The starting design was an 84-residue minibinder set against hydroxyphenylacetyl-CoA thioesterase PaaI from Actinomycetes.

Target sequence: MVPQATDAGAGPPETTSRSLGIELLEHGEGTAELRMTVTPAMVNGHKIAHGGCLFRFADTAFACACNSRGPVTVAAAADIDFIAPAYEGDVLVAVARERTRFGRSGIYDVSVRRGDEAIAEFRGRSRSVRSTKTKESR

Starting binder sequence: SDDRERASLQVNFIDENGELVTFTLYASADSGGNIRADAVPGPFDPERFRNRPEFDPSEFSRDFLRSVVEEFVDWFRRFRRFFN

The two are predicted to dock like this:
């Protein structure tokens, strides 16, 4: 099995994104832009999107951005700020951008927005996996 | 050290009273591959990986926060599987 951030490999995260209706709009070196509509399955009784759905959306954008560099890249630390609620029917856009890289590590910011309104801000800390793995990966 | 052995997520949000709430989720795996996860009030503290208190995630909001905790555990579980 390929140890990718998505089940579909290093390219667009289509397999993982299909379960949440996540669409990849654009990607480049260290960048990704995704879209997701908040469905009834994603909200609580007040029609507010679950935080877990927003986290997964931001993480998906992060994974697309950091894996655009080629080597398999994983995250071991992140933070997320939930700025405003998202409601059923909202169209959300996540934009991930690399802030810096150092050695095998990187820092990426993801902004989740409804139009011009910030919904969540996410920072992920990535680390590329060494191309030559030892036995500890079995 | 091996980055796949530990993960953290700091969560900030404004609660129903307009107050900023911060908590940090910590996950780690022991030598047998067992995953432990805790939610701790306050910002990230690397010492928590060494002296982890146990928290029941249900002590936080049943709606928003519980969903974040569940996704964080799934996130760490997926991360571990890619490297084991």
């Amino acid at each position: 099995m390929v140890p990718q951030a998505t089940d579909a490999g290093a390219g667009p995260p289509e397999t993982t994104s299909r379960s949440l209706g996540i669409e990849l709009l654009e990607h480049g070196e260290g960048t990704a832009e995704l879209r997701m509509t908040v469905t009834p399955a994603m909200v609580n009784g007040h029609k507010i999107a679950h935080g877990g759905c927003l986290f997964r959306f931001a993480d998906t954008a992060f994974a697309c951005a950091c894996n655009s560099r080629g080597p398999v890249t994983v995250a071991a630390a992140a933070d997320i700020d939930f700025i405003a609620p998202a409601y059923e029917g909202d169209v959300l856009v996540a934009v991930a951008r690399e802030r810096t890289r150092f050695g095998r590590s990187g820092i990426y910011d993801v902004s989740v927005r409804r139009g011009d309104e910030a919904i969540a801000e996410f920072r992920g800390r990535s680390r590329s996996v060494r191309s030559t793995k030892t036995k500890e990966s079995r | 050290s091996d980055d796949r052995e530990r993960a953290s997520l700091q969560v900030n949000f404004i609660d129903e009273n307009g107050e900023l709430v911060t908590f940090t989720l910590y996950a780690s795996a022991d030598s047998g591959g067992n995953i432990r996860a805790d939610a701790v009030p306050g910002p990230f503290d690397p010492e928590r990986f060494r002296n982890r208190p146990e928290f029941d995630p249900s002590e936080f909001s049943r709606d928003f926060l519980r969903s974040v905790v569940e996704e964080f555990v799934d996130w760490f579980r997926r991360f571990r599987r890619f490297f084991n």

All structures and binding effects described here came from computation rather than measurement.

The binder's first strand lay along a target strand, with binder Ser8, Gln10 and Asn12 making backbone hydrogen bonds to target Ala76, Ala78, Ile80 and Phe82. Its helix covered the neighbouring surface, resting Phe64, Val68, Trp75, Phe79 and Phe83 on largely nonpolar patches. Salt bridges joined binder Asp3 to target Arg127 and binder Glu71 to target Arg56.

The first design combined the binder replacements L9E, D63S and F79W and ranked worse than the start, which remained the running best. Binder Leu9 had packed against target Phe55, Ala78 and Asp79, and binder Phe79 against target Val74, Ala75 and Ala76, while binder Asp63 had only grazed the surface. The new binder could not be placed reliably. A carboxylate buried beside target Asp79 was a plausible cause, though none of the replacements was isolated.

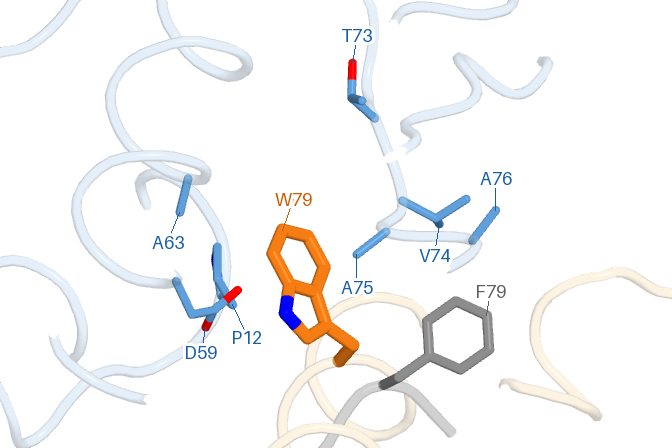
F79W is shown near target Val74, Ala75 and Ala76, with the old side chain in gray, the new one in orange and target residues in blue. Only one of the repeated predictions is pictured each time, with dashes for its possible hydrogen bonds; a bond that most other predictions lack is treated as absent in the text.

A37V scored above the start and became the running best. Neither alanine nor valine at this third-strand position kept a contact with the target, and the salt bridge from binder Asp3 was lost, so the contacts did not explain the gain. Valine's preference for strands may have steadied the binder's own sheet.

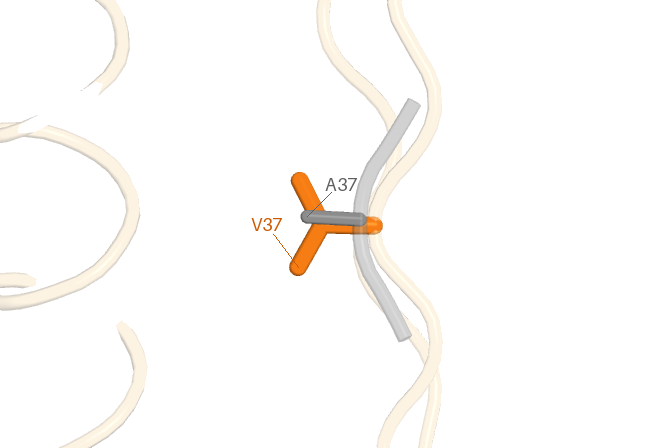
A37V is shown with no target residue near enough to draw.

With F13I, the design ranked worse than the running best. Both side chains lay against target Phe82, but the flat ring may have met that aromatic partner better than branched isoleucine did. Elsewhere, binder Glu71 stopped packing against target Arg56, and binder Arg78 gained a salt bridge to target Asp59.

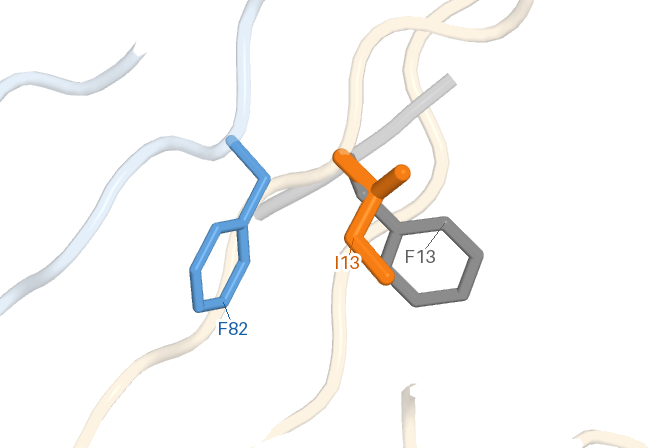
F13I is shown beside target Phe82.

A7R scored about level with the running best and was not kept. Binder Ala7 had just brushed target Ala76, whereas arginine packed against it and hydrogen-bonded to the backbone of target Ala75. The cost of ordering a long, flexible side chain may have offset these added contacts.

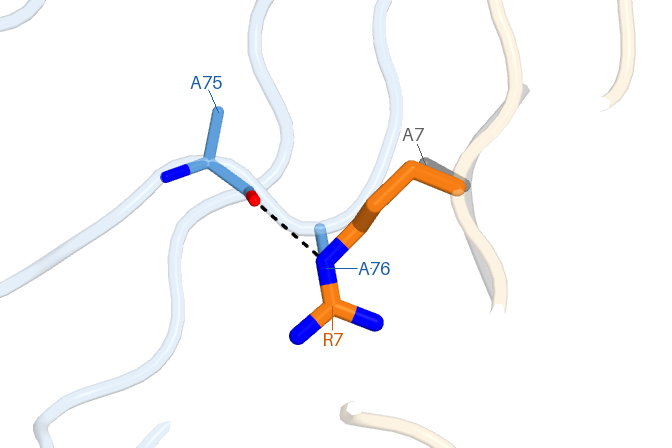
A7R is shown with target Ala75 and Ala76.

Together, N12H, S67L and F72W ranked far worse, leaving no dependable placement on the target. Binder Asn12 had hydrogen-bonded to target Asp81, binder Ser67 had bonded to the backbone of target Gly51 and Gly52, and binder Phe72 had scarcely reached target Phe55. Leucine lacks serine's hydroxyl and needs more room, which may have spoiled a close approach, but either of the other replacements could also have been responsible.

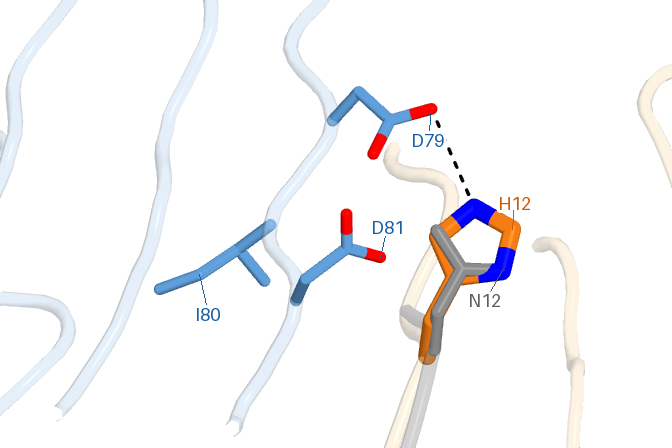
N12H is shown with target Asp79, Ile80 and Asp81.

W75M left the ranking about where it was, and tryptophan stayed. Its indole had touched target Phe55, Ala75 and Ala77 and donated a hydrogen bond to target Asp59, whereas methionine kept only the contact with target Phe55. Meanwhile the binder's own Phe55, in a loop, settled against target Ile83, Ala84 and Pro85. Either this compensated, or the indole's extra contacts were worth less than they appeared.

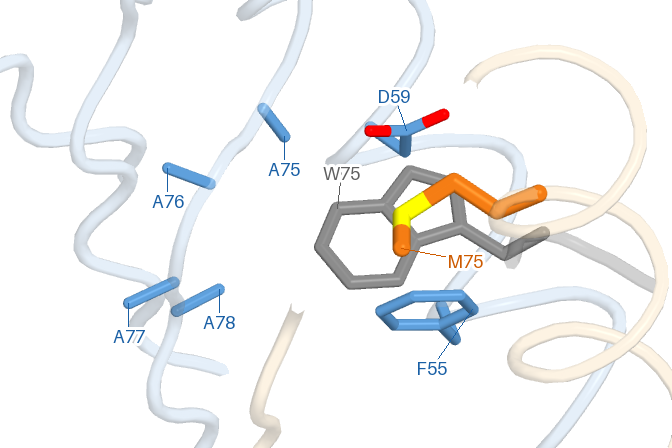
W75M is shown among target Phe55, Asp59, Ala75 and Ala77.

The design carrying F64Y ranked about the same as the running best and was set aside. Tyrosine preserved the ring's contacts with target His50, Gly51 and Phe82 and extended them to target Ile48 and Ala49. The site seemed to have room for a hydroxyl without rewarding it.

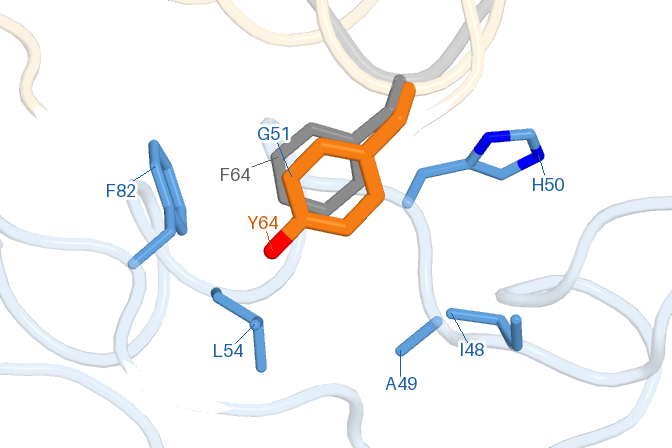
F64Y is shown with target Ile48, Ala49, His50, Gly51 and Phe82.

R36S, D38R and F55P together scored above the running best and were carried forward with A37V. None of these positions held a steady target contact before or after. New packing appeared elsewhere, between binder Arg48 and target Asp79, binder Phe60 and target Pro85, and binder Phe64 and target Leu54. Proline restricts the backbone and may have shaped the binder's loop favorably, but its part could not be separated from the two third-strand replacements.

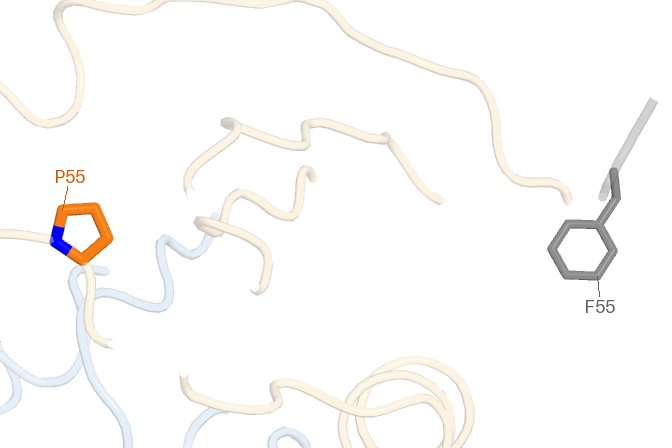
F55P is shown with the old binder laid onto the new pose and no target residue close enough to draw.

S8H ranked far worse than this new running best. Histidine retained the backbone bonds to target Ala76 and Ala78 and added packing against target Ala77, yet binder Arg48 lost its salt bridges to target Asp79 and Asp81. A bulky ring at the junction of the two strands may have disturbed the fit farther along.

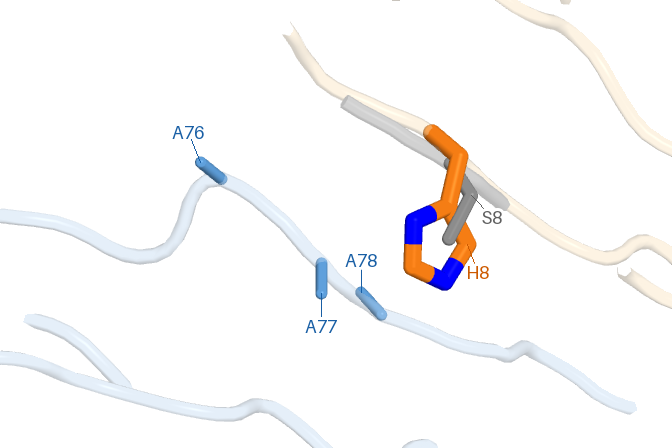
S8H is shown against target Ala76, Ala77 and Ala78.

The replacement V68I scored below the running best. Isoleucine met target Gly51 and Phe82 just as valine had, but binder Phe64, one helical turn away, lost touch with target Ala49. Valine probably filled the space already, so that even one more carbon nudged its neighbour.

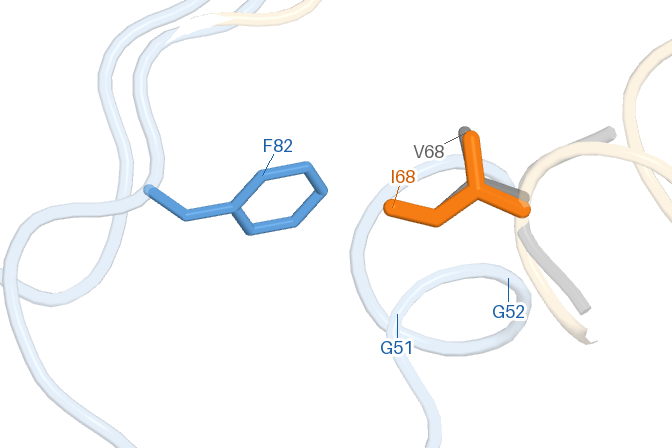
V68I is shown with target Gly51, Gly52 and Phe82.

Combining A7G, V68I and R81E gave a design that ranked far worse. Glycine, like alanine, hardly reached target Ala76, and glutamate gave up the faint contact of binder Arg81 with target Pro3. Binder Ile68 kept valine's partners, while binder Phe64 again parted from target Ala49. The drop exceeded that of V68I alone, suggesting a further cost from the other replacements, perhaps because glycine loosened the pairing strand.

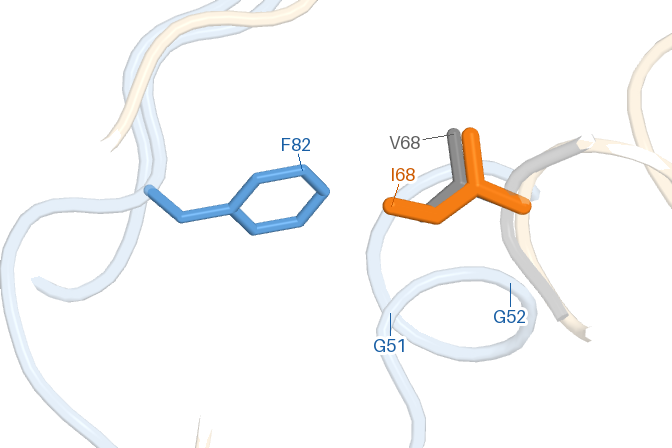
V68I is shown facing target Gly51, Gly52 and Phe82.

A design with L9M, N12I and E71Q scored far below the running best. Methionine lost leucine's contact with target Asp79, and isoleucine kept the strand pairing but could not form asparagine's side-chain hydrogen bond to target Asp81. Glutamine reduced the salt bridge with target Arg56 to a hydrogen bond. Binder Ser8 also lost its backbone bond to target Ala76. The weakened polar pairings offered a likely explanation, though each replacement's share was unknown.

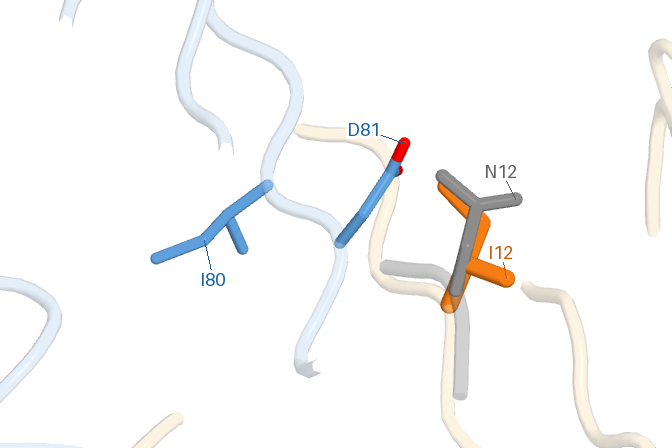
N12I is shown beside target Ile80 and Asp81.

R48K, F64V and F82Y ranked worse as a group, and the binder shifted on the target. Lysine, despite its positive charge, did not maintain arginine's salt bridges to target Asp79 and Asp81. Valine held none of the contacts that binder Phe64 had made around target His50 and Phe82. The new tyrosine lay on target Val74, whereas binder Phe82 had touched target Ala5. Losing both a charged and an aromatic anchor may have allowed the movement.

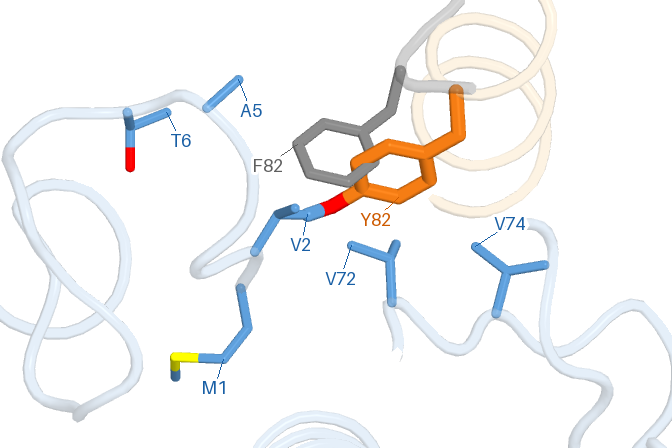
The binder's F82Y is shown with target Ala5, Val72 and Val74.

On its own, R48W scored far below the running best. Tryptophan still leaned on target Asp81, but the salt bridges to target Asp79 and Asp81 were gone. Taken with the lysine design, this suggested that the acidic pair favored arginine's reach and broad guanidinium group as well as its charge.

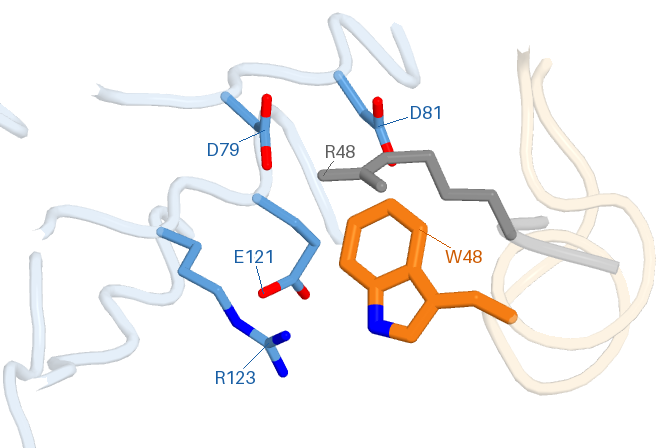
R48W is shown with target Asp79, Asp81, Glu121 and Arg123.

D3E ranked better and was adopted into the running best. By this stage binder Asp3 had regained its salt bridge to target Arg127, and glutamate preserved it. The extra methylene may have let the charges meet with less strain. No new contact accounted for the gain, however, and packing was lost between binder Arg48 and target Asp79 and between binder Phe79 and target Ala75.

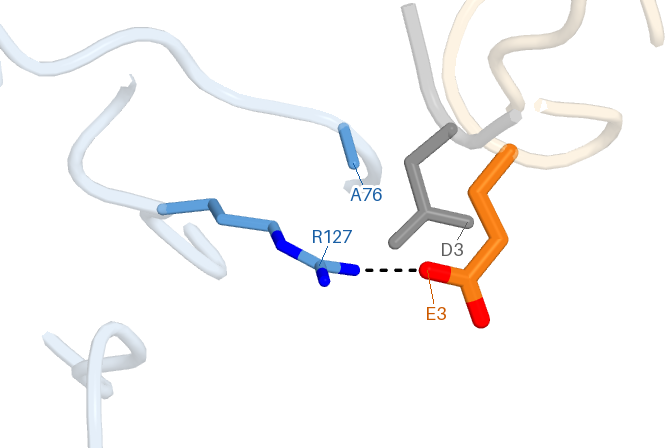
D3E is shown near target Ala76 and Arg127.

With S8H, A39V and W75M, the design scored below the running best. Histidine again added contact with target Ala77, binder position 39 stayed off the interface, and methionine packed against target Phe55 and Asp59 without the indole's hydrogen bond. The binder moved, and its Arg48 lost both salt bridges. That loss echoed S8H alone and made histidine a reasonable suspect, without clearing the other replacements.

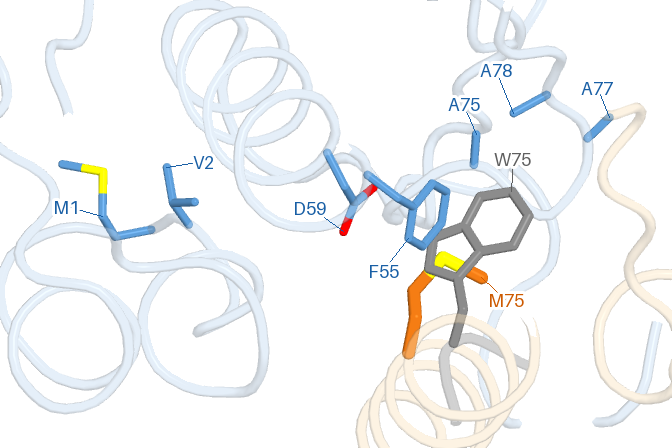
W75M is shown with target Met1, Phe55, Asp59, Ala75 and Ala77.

A39V by itself ranked far worse than the running best. Neither residue made lasting contact with the target, but the binder's loop lost its hold: binder Pro53 left target Glu121, binder Pro55 left target Ile83, and binder Asp56 lost its backbone bond to the same isoleucine. Extra bulk on the third strand may have displaced that loop. The milder drop in the preceding combination suggested that these effects did not simply add.

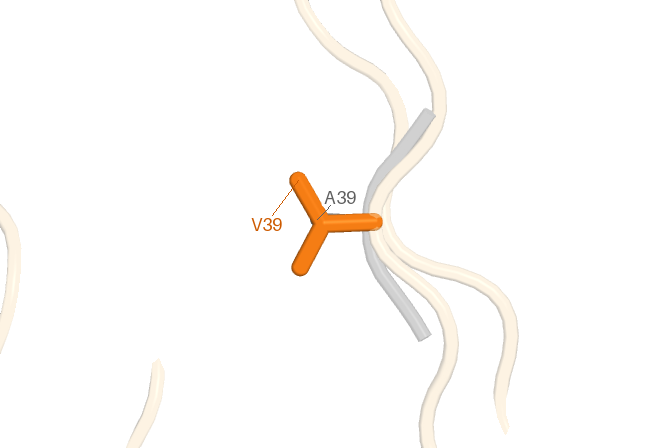
A39V is shown with no target residue within drawing distance.

The best design overall carried D3E, R36S, A37V, D38R and F55P. It ranked far better than the start, and its interface was predicted with confidence.

Final binder sequence: SDERERASLQVNFIDENGELVTFTLYASADSGGNISVRAVPGPFDPERFRNRPEPDPSEFSRDFLRSVVEEFVDWFRRFRRFFN

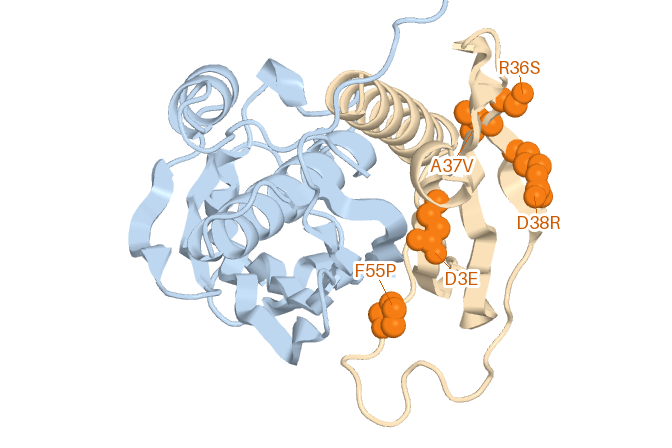
The whole final complex is shown with the target in pale blue, the binder in pale orange and the side chains that differ from the start as orange spheres.

Against this target, the predictions favored a binder strand paired with target Ala76 through Phe82, retaining a small Ser8, a nonpolar Leu9, a hydrogen-bonding Asn12 and an aromatic Phe13. On the binder's helix they favored an aromatic ring at 64, a small hydroxyl-bearing residue at 67 and a compact valine at 68, all near target Gly51. Binder position 75 accepted tryptophan or methionine against target Phe55, and the binder's Phe79, Phe82 and Phe83 covered target Val74. The preferred charges were complementary, with binder Glu3 at target Arg127, binder Arg48 at target Asp79 and Asp81, and binder Glu71 at target Arg56. Support for binder Leu9, Asn12, Ser67 and Glu71, and for needing a ring at 64, rested on contacts and combined replacements.

The predictions disfavored added bulk at binder positions 8, 39 and 68, removal of the ring at 13 and loss of arginine at 48. Most of the retained replacements lay in the binder's third strand and loop and made no steady target contact when introduced, so the favored route appeared to be preserving the interface's chemistry while adjusting the structure that supported it.